The starting design is an antibody Fv set against an Imm27 family immunity protein from Sphingobacteriaceae. Everything said here about binding, poses and outcomes alike, comes from computed structures rather than measurements.

Target sequence: MNFSKNEKELIGHWEFRDGKMNDDENAKRVEWLIKNHLKKVGSDESGWDILYIDPEDNRLWELIYFHGEMHGGGPPSLVNISEEEADKKYPNHLPY

Starting design: VH: EVQLVESGGGLVQPGGSLRLSCAASGFTINDYTMHWVRQAPGKGLEWVASIRPSIGSTYYADSVKGRFTISADTSKNTAYLQMNSLRAEDTAVYYCARLIDYTGNYDEDAYWGQGTLVTVSS VL: DIQMTQSPSSLSASVGDRVTITCRASQSIFDLLAWYQQKPGKAPKLLIYSASSLQSGVPSRFSGSRSGTDFTLTISSLQPEDFATYYCQQSASFLYTFGQGTKVEIK

Structure prediction before any mutation:
């Protein structure tokens, strides 16, 4: 499911079901977007955060694991980032 | 070993139709974006169309939109290009390709077929 | 659509010369650019992806770089087998585009 114009974040969570932790709807949608729609631009210096572009509207998104200390890195999230902020965090991957 | 084999090229009159096939082996086309790229005699490469079979998304160059249809039959591991309302300027070698598209778990390789010639002439 | 303006359209150079080919994108494409080599009668061959990453099996005399929306393919010491036409290709959009090509002739 592609982003709407008003979306600024898609925060994934784990939910407990059937005796184990599972991705919630948002985490599943994050994984669909990075597999099928978003184009990977590159990672930050740490290698943890990954910059993507949405080719429909050229908005930039970061794949972030807010609870990266958890098993498997925790649930994924996508957060919109401005070109200015992305230039500071991902300087080797932007034209500016 | 990855291979792409195009077929279906030939001589056709303006306004006619032709269907190209791209048989893939060594990988499952459902997992990738498949492309058609053409090259008119003595000219450069022109991207024509793409399909991502797993989600059914298709995209077309403006020059062919409304006339060409890309499709895939994942059970035969084959992509197709249906070309209708052909014009003289559609004369080209047509390549099937798996290009790096930076989406999902893409491989860092590109693969091309040998091409099939389509000639549109009165 | 993203236009790729490639220059020069042709060049002649001697074996051993340093050759530089450029592509300019009409908008930001990040590093999502590939360089291809094509010899007459053959399908294109990938040389470089992600603007600067050398494809496996490609000689190290080939390199790619980016400055803003300007992309450069460099052949550090031209060899006889480098007679070919070179194309850039962007993948930042779902509407992919190629540069018009640069024919390299050895003289």
């Amino acid at each position: 499911m592609n982003f709407s114009k008003n979306e600024k974040e898609l925060i994934g969570h784990w939910e407990f079901r059937d005796g184990k932790m599972n991705d919630d709807e948002n985490a599943k949608r994050v994984e669909w977007l990075i597999k099928n729609h978003l184009k990977k631009v590159g990672s930050d210096e740490s290698g943890w955060d990954i910059l993507y572009i949405d080719p429909e509207d050229n908005r930039l998104w970061e794949l972030i694991y807010f609870h990266g200390e958890m098993h498997g890195g925790g649930p994924p999230s996508l957060v919109n980032i401005s070109e200015e902020e992305a230039d500071k965090k991902y300087p080797n991957h932007l034209p500016y | 070993e990855v291979q792409l084999v195009e077929s279906g090229g030939g001589l056709v009159q303006p306004g006619g139709s032709l269907r190209l096939s791209c048989a893939a082996s060594g990988f499952t086309i459902n997992d990738y974006t498949m492309h058609w790229v053409r090259q008119a005699p003595g000219k450069g490469l022109e991207w024509v169309a793409s399909i991502r079979p797993s989600i059914g998304s298709t995209y077309y160059a403006d020059s062919v939109k409304g006339r060409f249809t890309i499709s895939a039959d994942t059970s035969k591991n084959t992509a197709y290009l249906q070309m209708n309302s052909l014009r003289a300027e559609d004369t080209a070698v047509y390549y099937c390709a798996r290009l790096i598209d930076y989406t999902g778990n893409y491989d860092e390789d590109a693969y091309w077929g040998q091409g099939t010639l389509v000639t549109v002439s009165s | 659509d993203i236009q790729m303006t490639q220059s020069p359209s042709s060049l002649s150079a001697s074996v051993g010369d340093r050759v530089t080919i450029t592509c300019r994108a009409s908008q930001s494409i990040f590093d999502l650019l590939a360089w291809y080599q094509q010899k007459p009668g053959k399908a294109p061959k990938l040389l470089i992806y992600s603007a600067s990453s050398l494809q496996s099996g490609v000689p190290s005399r080939f390199s790619g770089s980016r400055s803003g929306t300007d992309f450069t393919l460099t052949i550090s010491s031209l060899q006889p087998e480098d007679f070919a036409t070179y194309y850039c290709q962007q993948s930042a959009s779902f509407l992919y585009t190629f540069g018009q090509g640069t024919k390299v002739e050895i003289k």

Numbering runs sequentially along each chain, and residues without a heavy-chain or light-chain label belong to the target.

The heavy-chain CDR-H2 and CDR-H3 loops lie along the target's helix around Trp32 to His37 and reach the following strand at Lys39 and Lys40. Light-chain Phe30 rests on a hydrophobic patch of Val41, Ile53, Leu60 and Leu94, while CDR-L3 gathers around Lys39 and Pro55. This design is the current lead until a candidate beats it.

## Candidate 1

Light-chain Ser28 rests against Pro95, and light-chain Phe30 covers the hydrophobic patch. Could light-chain S28A + F30Y weaken the interaction with the target?

Prediction: Unlikely; it should stay similar, so the lead stands. The tyrosine keeps the patch and adds Pro95, which the alanine only grazes. Preserving the aromatic ring probably preserves the fit.

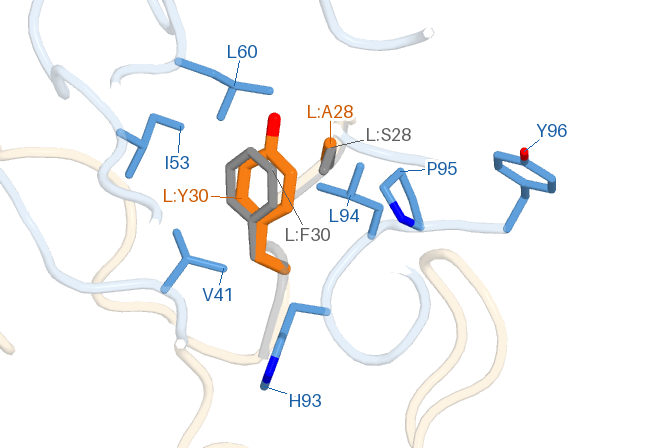
Light-chain F30Y and S28A near Val41, Ile53, Leu60, Leu94 and Pro95, with old side chains gray, new ones orange and target residues blue. The close-ups each come from a single predicted structure, whose polar contacts are dashed; the text goes by what most predictions agree on, which may be fewer bonds.

## Candidate 2

Heavy-chain Tyr59 grazes Glu56, heavy-chain Tyr102 pairs backbones with Lys40, and light-chain Leu32 leans on Lys39. What would you expect heavy-chain Y59H + Y102V, with light-chain L32E, to do to binding?

Prediction: Probably weaken it greatly. No reliable pose emerges. A charge beside the hydrophobic patch may be costly, but the mutations cannot be judged separately.

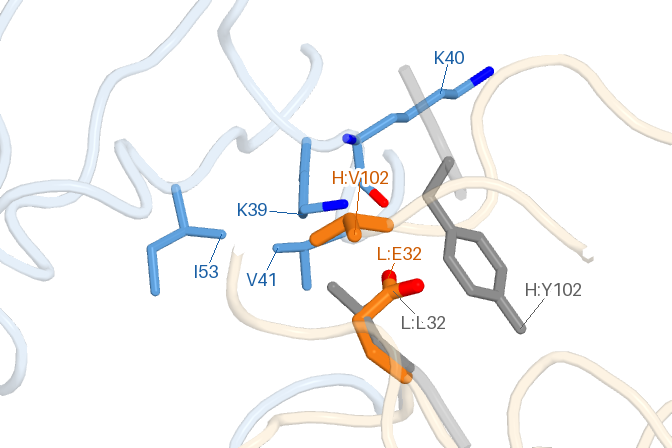
Light-chain L32E and heavy-chain Y102V, laid onto the earlier pose, near Lys39, Lys40, Val41 and Ile53.

## Candidate 3

Light-chain Leu32 contacts Lys39, while light-chain Ala92 just brushes Lys39 and Pro55. Is the light-chain L32Y + A92W candidate worse at binding than the current lead?

Prediction: Yes, far worse, with no dependable pose. Introducing both large rings may overcrowd the space around Lys39.

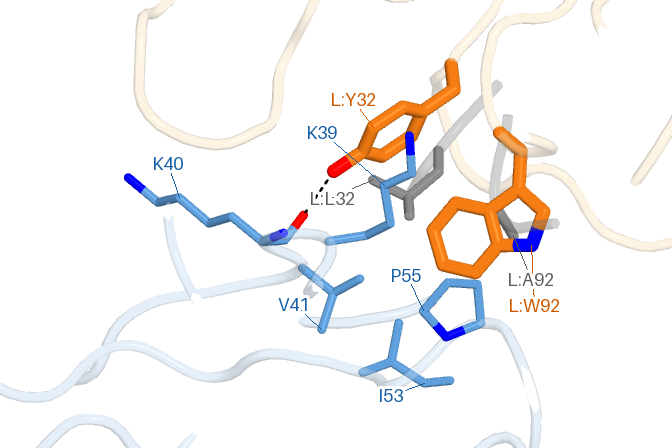
Light-chain A92W and L32Y beside Lys39, Val41, Ile53 and Pro55.

## Candidate 4

Light-chain Ser28 meets Pro95, light-chain Phe30 covers the patch, and light-chain Ala92 hardly reaches Lys39 and Pro55. Would you rate light-chain S28A + F30Y + A92L as positive, negative or null for affinity?

Prediction: Positive, most likely, and this becomes the current lead. The alanine and tyrosine both contact Pro95, and the leucine reaches Ile53. Only A92L distinguishes this from Candidate 1, so filling space beside Ile53 probably supplies the gain. It comes despite light-chain Asp31 losing its hydrogen bond to His93 and light-chain Phe94 leaving Glu56.

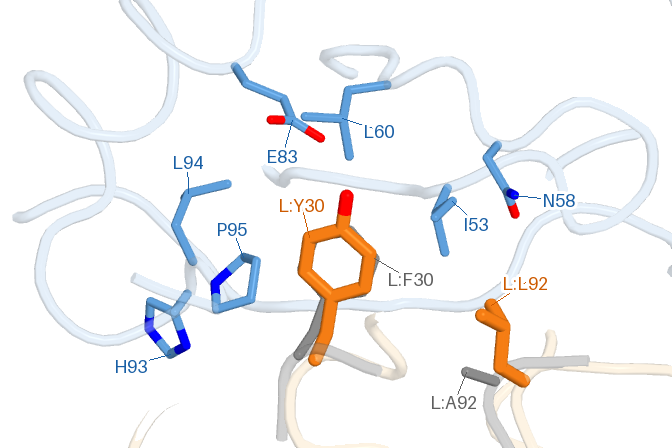
Light-chain F30Y and A92L near Ile53, Leu60, Leu94 and Pro95.

## Candidate 5

Light-chain Ala28 touches Pro95, and light-chain Tyr30 spans the patch. Could light-chain A28V + Y30H weaken the interaction?

Prediction: Yes, it likely does. The valine makes no lasting contact, the histidine keeps only Val41 and Ile53, and heavy-chain Gly104 loses its backbone bond to Ile34. A smaller, more polar ring probably covers the patch less well.

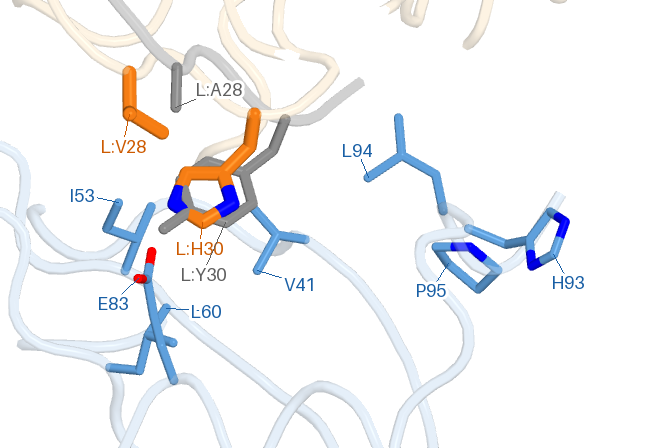
Light-chain Y30H and A28V near Val41, Ile53, Leu60, Leu94 and Pro95.

## Candidate 6

Light-chain Ser50 has no stable contact, while light-chain Phe94 lies against His37, Lys39 and Pro55. What would you expect light-chain S50F + F94Q to do to binding?

Prediction: Probably strengthen it, and both mutations carry forward. The new phenylalanine reaches Val41, while the glutamine keeps only Pro55. Heavy-chain Asp101 and light-chain Tyr96 lose hydrogen bonds to Lys39, so the contacts do not readily explain the gain.

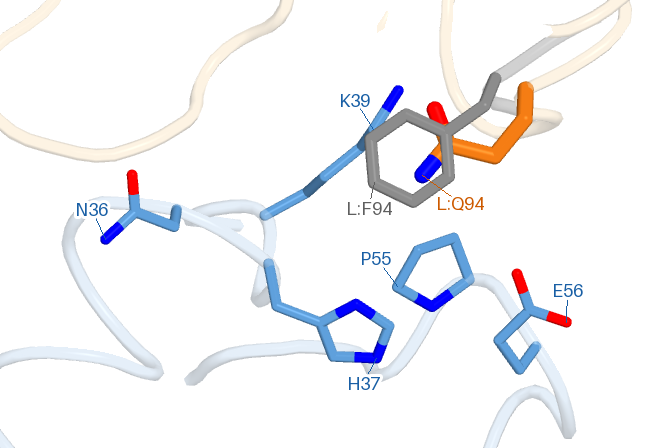
Light-chain F94Q among His37, Lys39, Pro55 and Glu56.

## Candidate 7

Heavy-chain Tyr102 and light-chain Ser91 use their backbones to bond with Lys40 and Lys39, respectively. Is heavy-chain Y102E with light-chain S91D worse at binding than the current lead?

Prediction: Yes, worse. Both backbone bonds survive, the aspartate forms a salt bridge with Lys39, and light-chain Tyr96 regains its bond there, but light-chain Leu32 loses contact with that lysine. Stripping water from the new charges may cost more than the pairing returns.

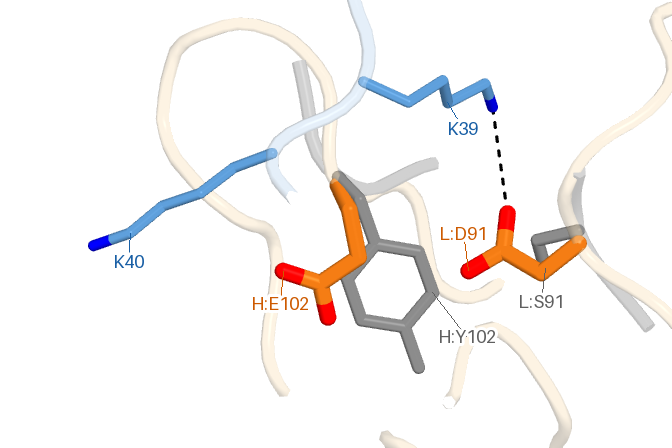
Heavy-chain Y102E and light-chain S91D beside Lys39 and Lys40.

## Candidate 8

Heavy-chain Asp101 and light-chain Ser93 skim Lys39, and the backbone of light-chain Ser91 bonds to it. Would you rate heavy-chain D101H with light-chain S91N + S93L as positive, negative or null for affinity?

Prediction: Strongly negative, most likely. The complex has no trustworthy pose. All three replacements are larger and may together crowd Lys39.

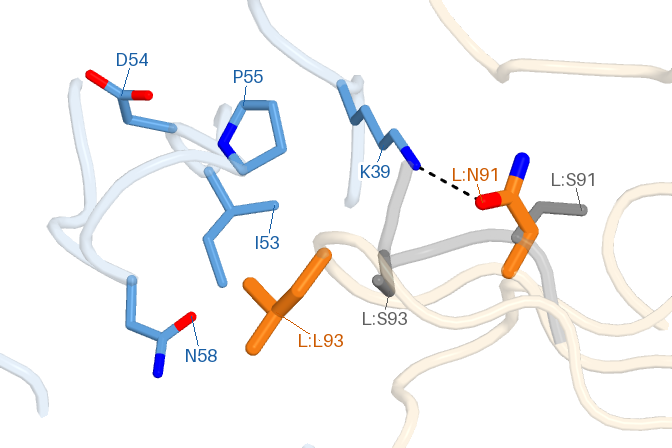
Light-chain S93L and S91N near Lys39, Ile53, Pro55 and Asn58.

## Candidate 9

Light-chain Ala28 touches Pro95, light-chain Asp31 brushes Val41, Asn92 and His93, and light-chain Phe50 rests on Val41. Could light-chain A28S + D31N + F50S weaken the interaction?

Prediction: Unlikely; it should stay similar, and the lead is kept. The restored serines contribute little contact and light-chain Tyr30 leaves Val41, but the asparagine hydrogen-bonds to Val41's backbone. Either gains offset losses, or the reverted positions matter little.

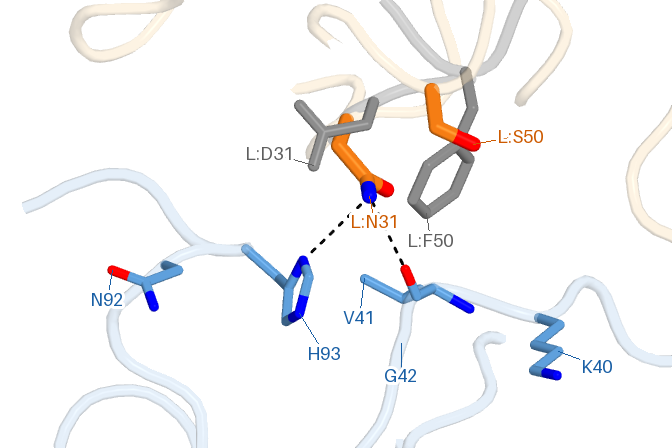
Light-chain D31N and F50S near Val41, Asn92 and His93.

## Candidate 10

Light-chain Tyr30 covers the patch, while light-chain Leu92 contacts Ile53 and bonds to Lys39 through its backbone. What would you expect light-chain Y30N + L92Y to do to binding?

Prediction: Probably weaken it severely, and the pose becomes uncertain. Asparagine offers little hydrophobic surface, and tyrosine may be too bulky beside Ile53; either could be responsible.

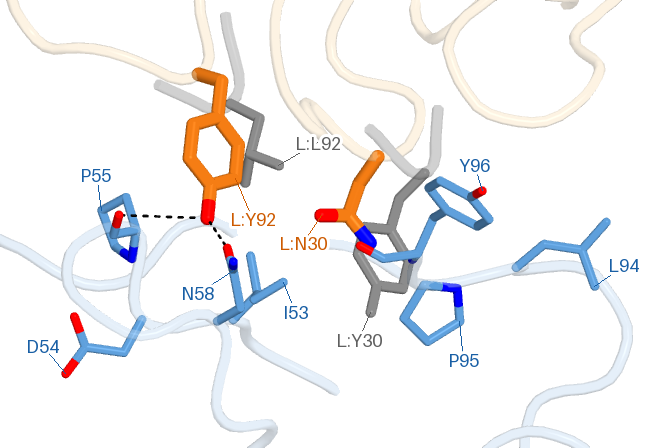
Light-chain Y30N and L92Y near Ile53, Pro55, Leu94 and Pro95.

## Candidate 11

Light-chain Gln27 grazes Asn58, and the backbone of light-chain Ser91 bonds to Lys39. Is the light-chain Q27L + S91W candidate worse at binding than the current lead?

Prediction: Yes, much worse. The leucine finds no lasting partner. The tryptophan retains the backbone bond and some contacts appear elsewhere, but light-chain Leu32 loses Lys39, as in Candidate 7. Light-chain position 91 may have little room for anything larger than serine.

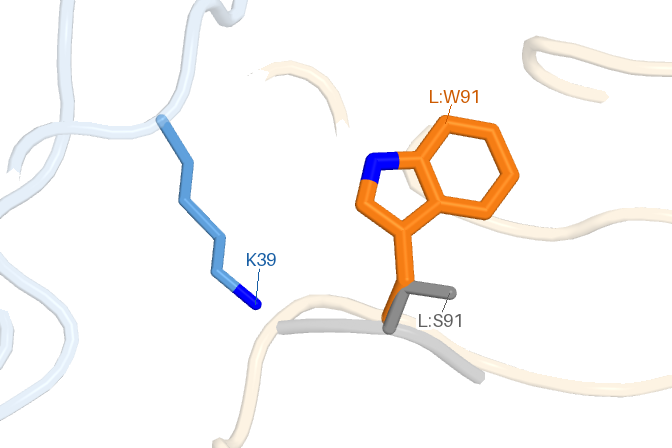
Light-chain S91W beside Lys39.

## Candidate 12

Light-chain Leu32 touches only Lys39, and light-chain Gln94 only Pro55. Would you rate light-chain L32F + Q94Y as positive, negative or null for affinity?

Prediction: Positive, most likely, making this the current lead. The phenylalanine spreads over Lys39, Lys40, Val41 and Ile53. The tyrosine lies against Lys39 and Pro55 and hydrogen-bonds to His37's backbone. Both rings plausibly help by covering nonpolar surface, including the lysine's hydrocarbon stem, though neither is tested alone.

Elsewhere, light-chain Ala28 gains packing and a backbone bond with the target's Tyr96. Heavy-chain Tyr102 loses its bond to Lys40, and light-chain Phe50 leaves Val41.

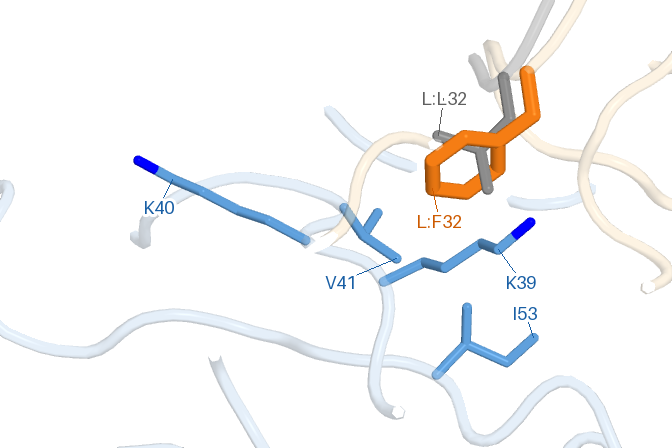
Light-chain L32F beside Lys39, Lys40, Val41 and Ile53.

## Candidate 13

Heavy-chain Tyr59 now hydrogen-bonds to Glu56, and light-chain Tyr94 engages His37, Lys39 and Pro55. Could heavy-chain Y59F with light-chain Y94K weaken the interaction?

Prediction: Yes, likely by a wide margin. Lacking the hydroxyl, the phenylalanine loses Glu56. The new lysine bonds to His37 but gives up the ring's packing, and its charge may be unwelcome near Lys39.

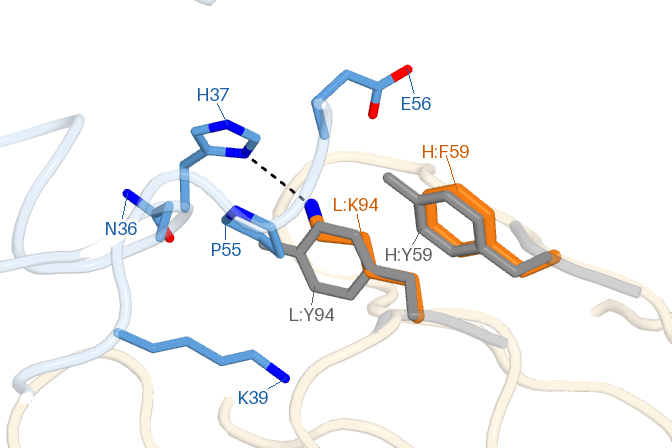
Light-chain Y94K and heavy-chain Y59F near His37, Lys39, Pro55 and Glu56.

## Candidate 14

Heavy-chain Ser54 skims Asn36, while light-chain Tyr94 sits among His37, Lys39 and Pro55. What would you expect heavy-chain S54Y with light-chain Y94G to do to binding?

Prediction: Probably weaken it. The new tyrosine settles against Asn36, but the glycine holds nothing, and light-chain Ala28 loses the target's Tyr96. The emptied space by Pro55 probably outweighs the added contact.

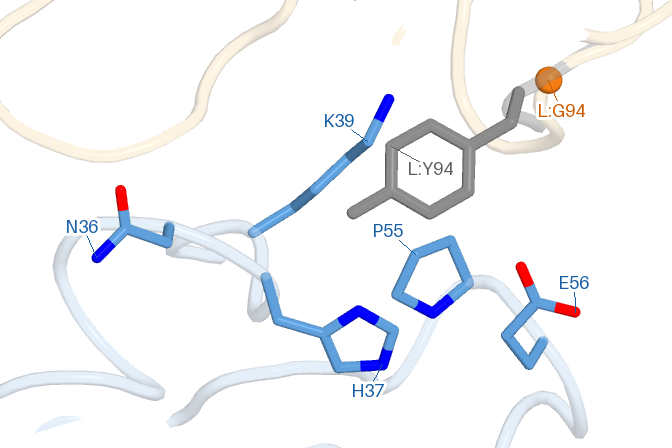
Light-chain Y94G near His37, Lys39 and Pro55.

## Candidate 15

The backbone of heavy-chain Asp101 again bonds to Lys39, while light-chain Gln55 has no regular target contact. Is heavy-chain D101E with light-chain Q55K worse at binding than the current lead?

Prediction: No, they are comparable, and the lead stays. The glutamate keeps the backbone bond, which needs no particular side chain, and the new lysine remains out of contact.

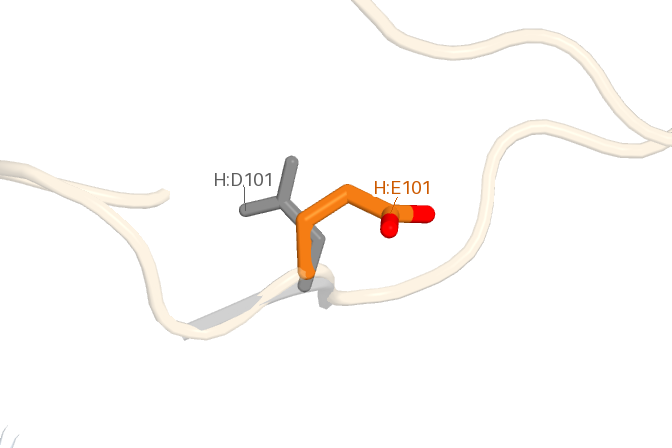
Heavy-chain D101E, with no target residue near enough to be drawn.

## Candidate 16

Heavy-chain Ile55 rests on Trp32 and Asn36, and heavy-chain Asp101 has its backbone bond to Lys39. Would you rate heavy-chain I55D + D101E as positive, negative or null for affinity?

Prediction: Null, most likely, so neither mutation is kept. The aspartate retains only Trp32, the glutamate adds a salt bridge with Lys39, and nearby backbone hydrogen bonds reshuffle. These changes may roughly cancel.

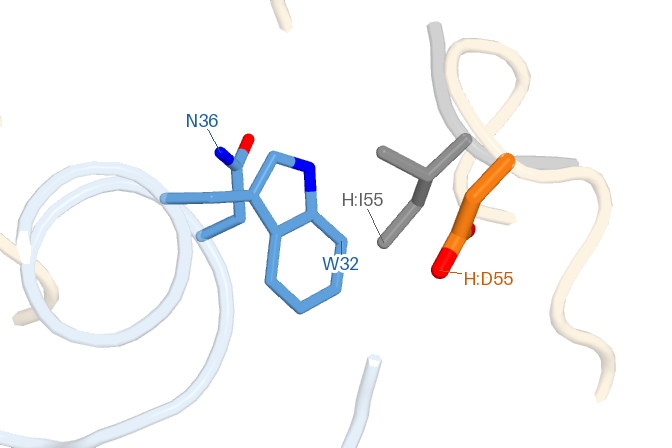
Heavy-chain I55D beside Trp32 and Asn36.

## The final design and its target

Candidate 12 is the best overall, with a confidently modelled interface and far better predicted binding than the start. It carries light-chain S28A + F30Y + L32F + S50F + A92L + F94Y.

Final design: VH: EVQLVESGGGLVQPGGSLRLSCAASGFTINDYTMHWVRQAPGKGLEWVASIRPSIGSTYYADSVKGRFTISADTSKNTAYLQMNSLRAEDTAVYYCARLIDYTGNYDEDAYWGQGTLVTVSS VL: DIQMTQSPSSLSASVGDRVTITCRASQAIYDFLAWYQQKPGKAPKLLIYFASSLQSGVPSRFSGSRSGTDFTLTISSLQPEDFATYYCQQSLSYLYTFGQGTKVEIK

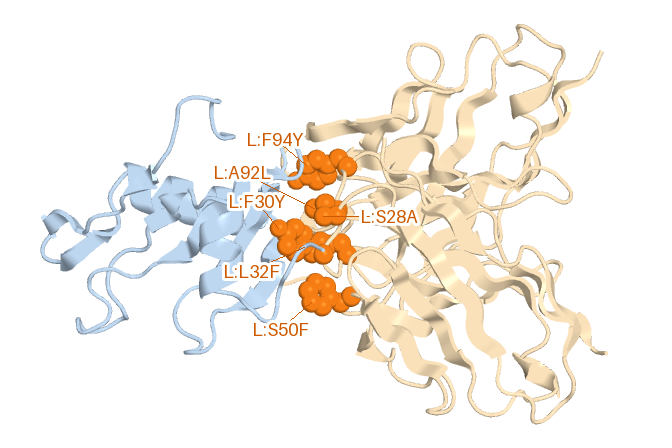
The whole final complex, with the target pale blue, the binder pale orange and side chains that differ from the start as orange spheres.

The predictions favor hydrophobic coverage of Val41, Ile53, Leu60, Leu94 and Pro95, with a large aromatic ring at light-chain 30 and leucine at light-chain 92, the most clearly isolated gain. Around Lys39, they favor phenylalanine at light-chain 32, a small serine at light-chain 91 and tyrosine at light-chain 94, which also reaches His37 and Pro55.

The modelled heavy chain holds the helix through heavy-chain Arg52, Ile55, Thr103 and Gly104, and reaches Glu56 with the hydroxyl of heavy-chain Tyr59. It appears to tolerate acidic residues at heavy-chain 55 and 101, although neither candidate with a new salt bridge to Lys39 is predicted to bind better.

The predictions argue against smaller polar residues at light-chain 30, enlarging light-chain 91, bulky rings at light-chain 92, and lysine or glycine at light-chain 94. Each of these warnings comes from combined mutations, so the blame on any single position remains an inference.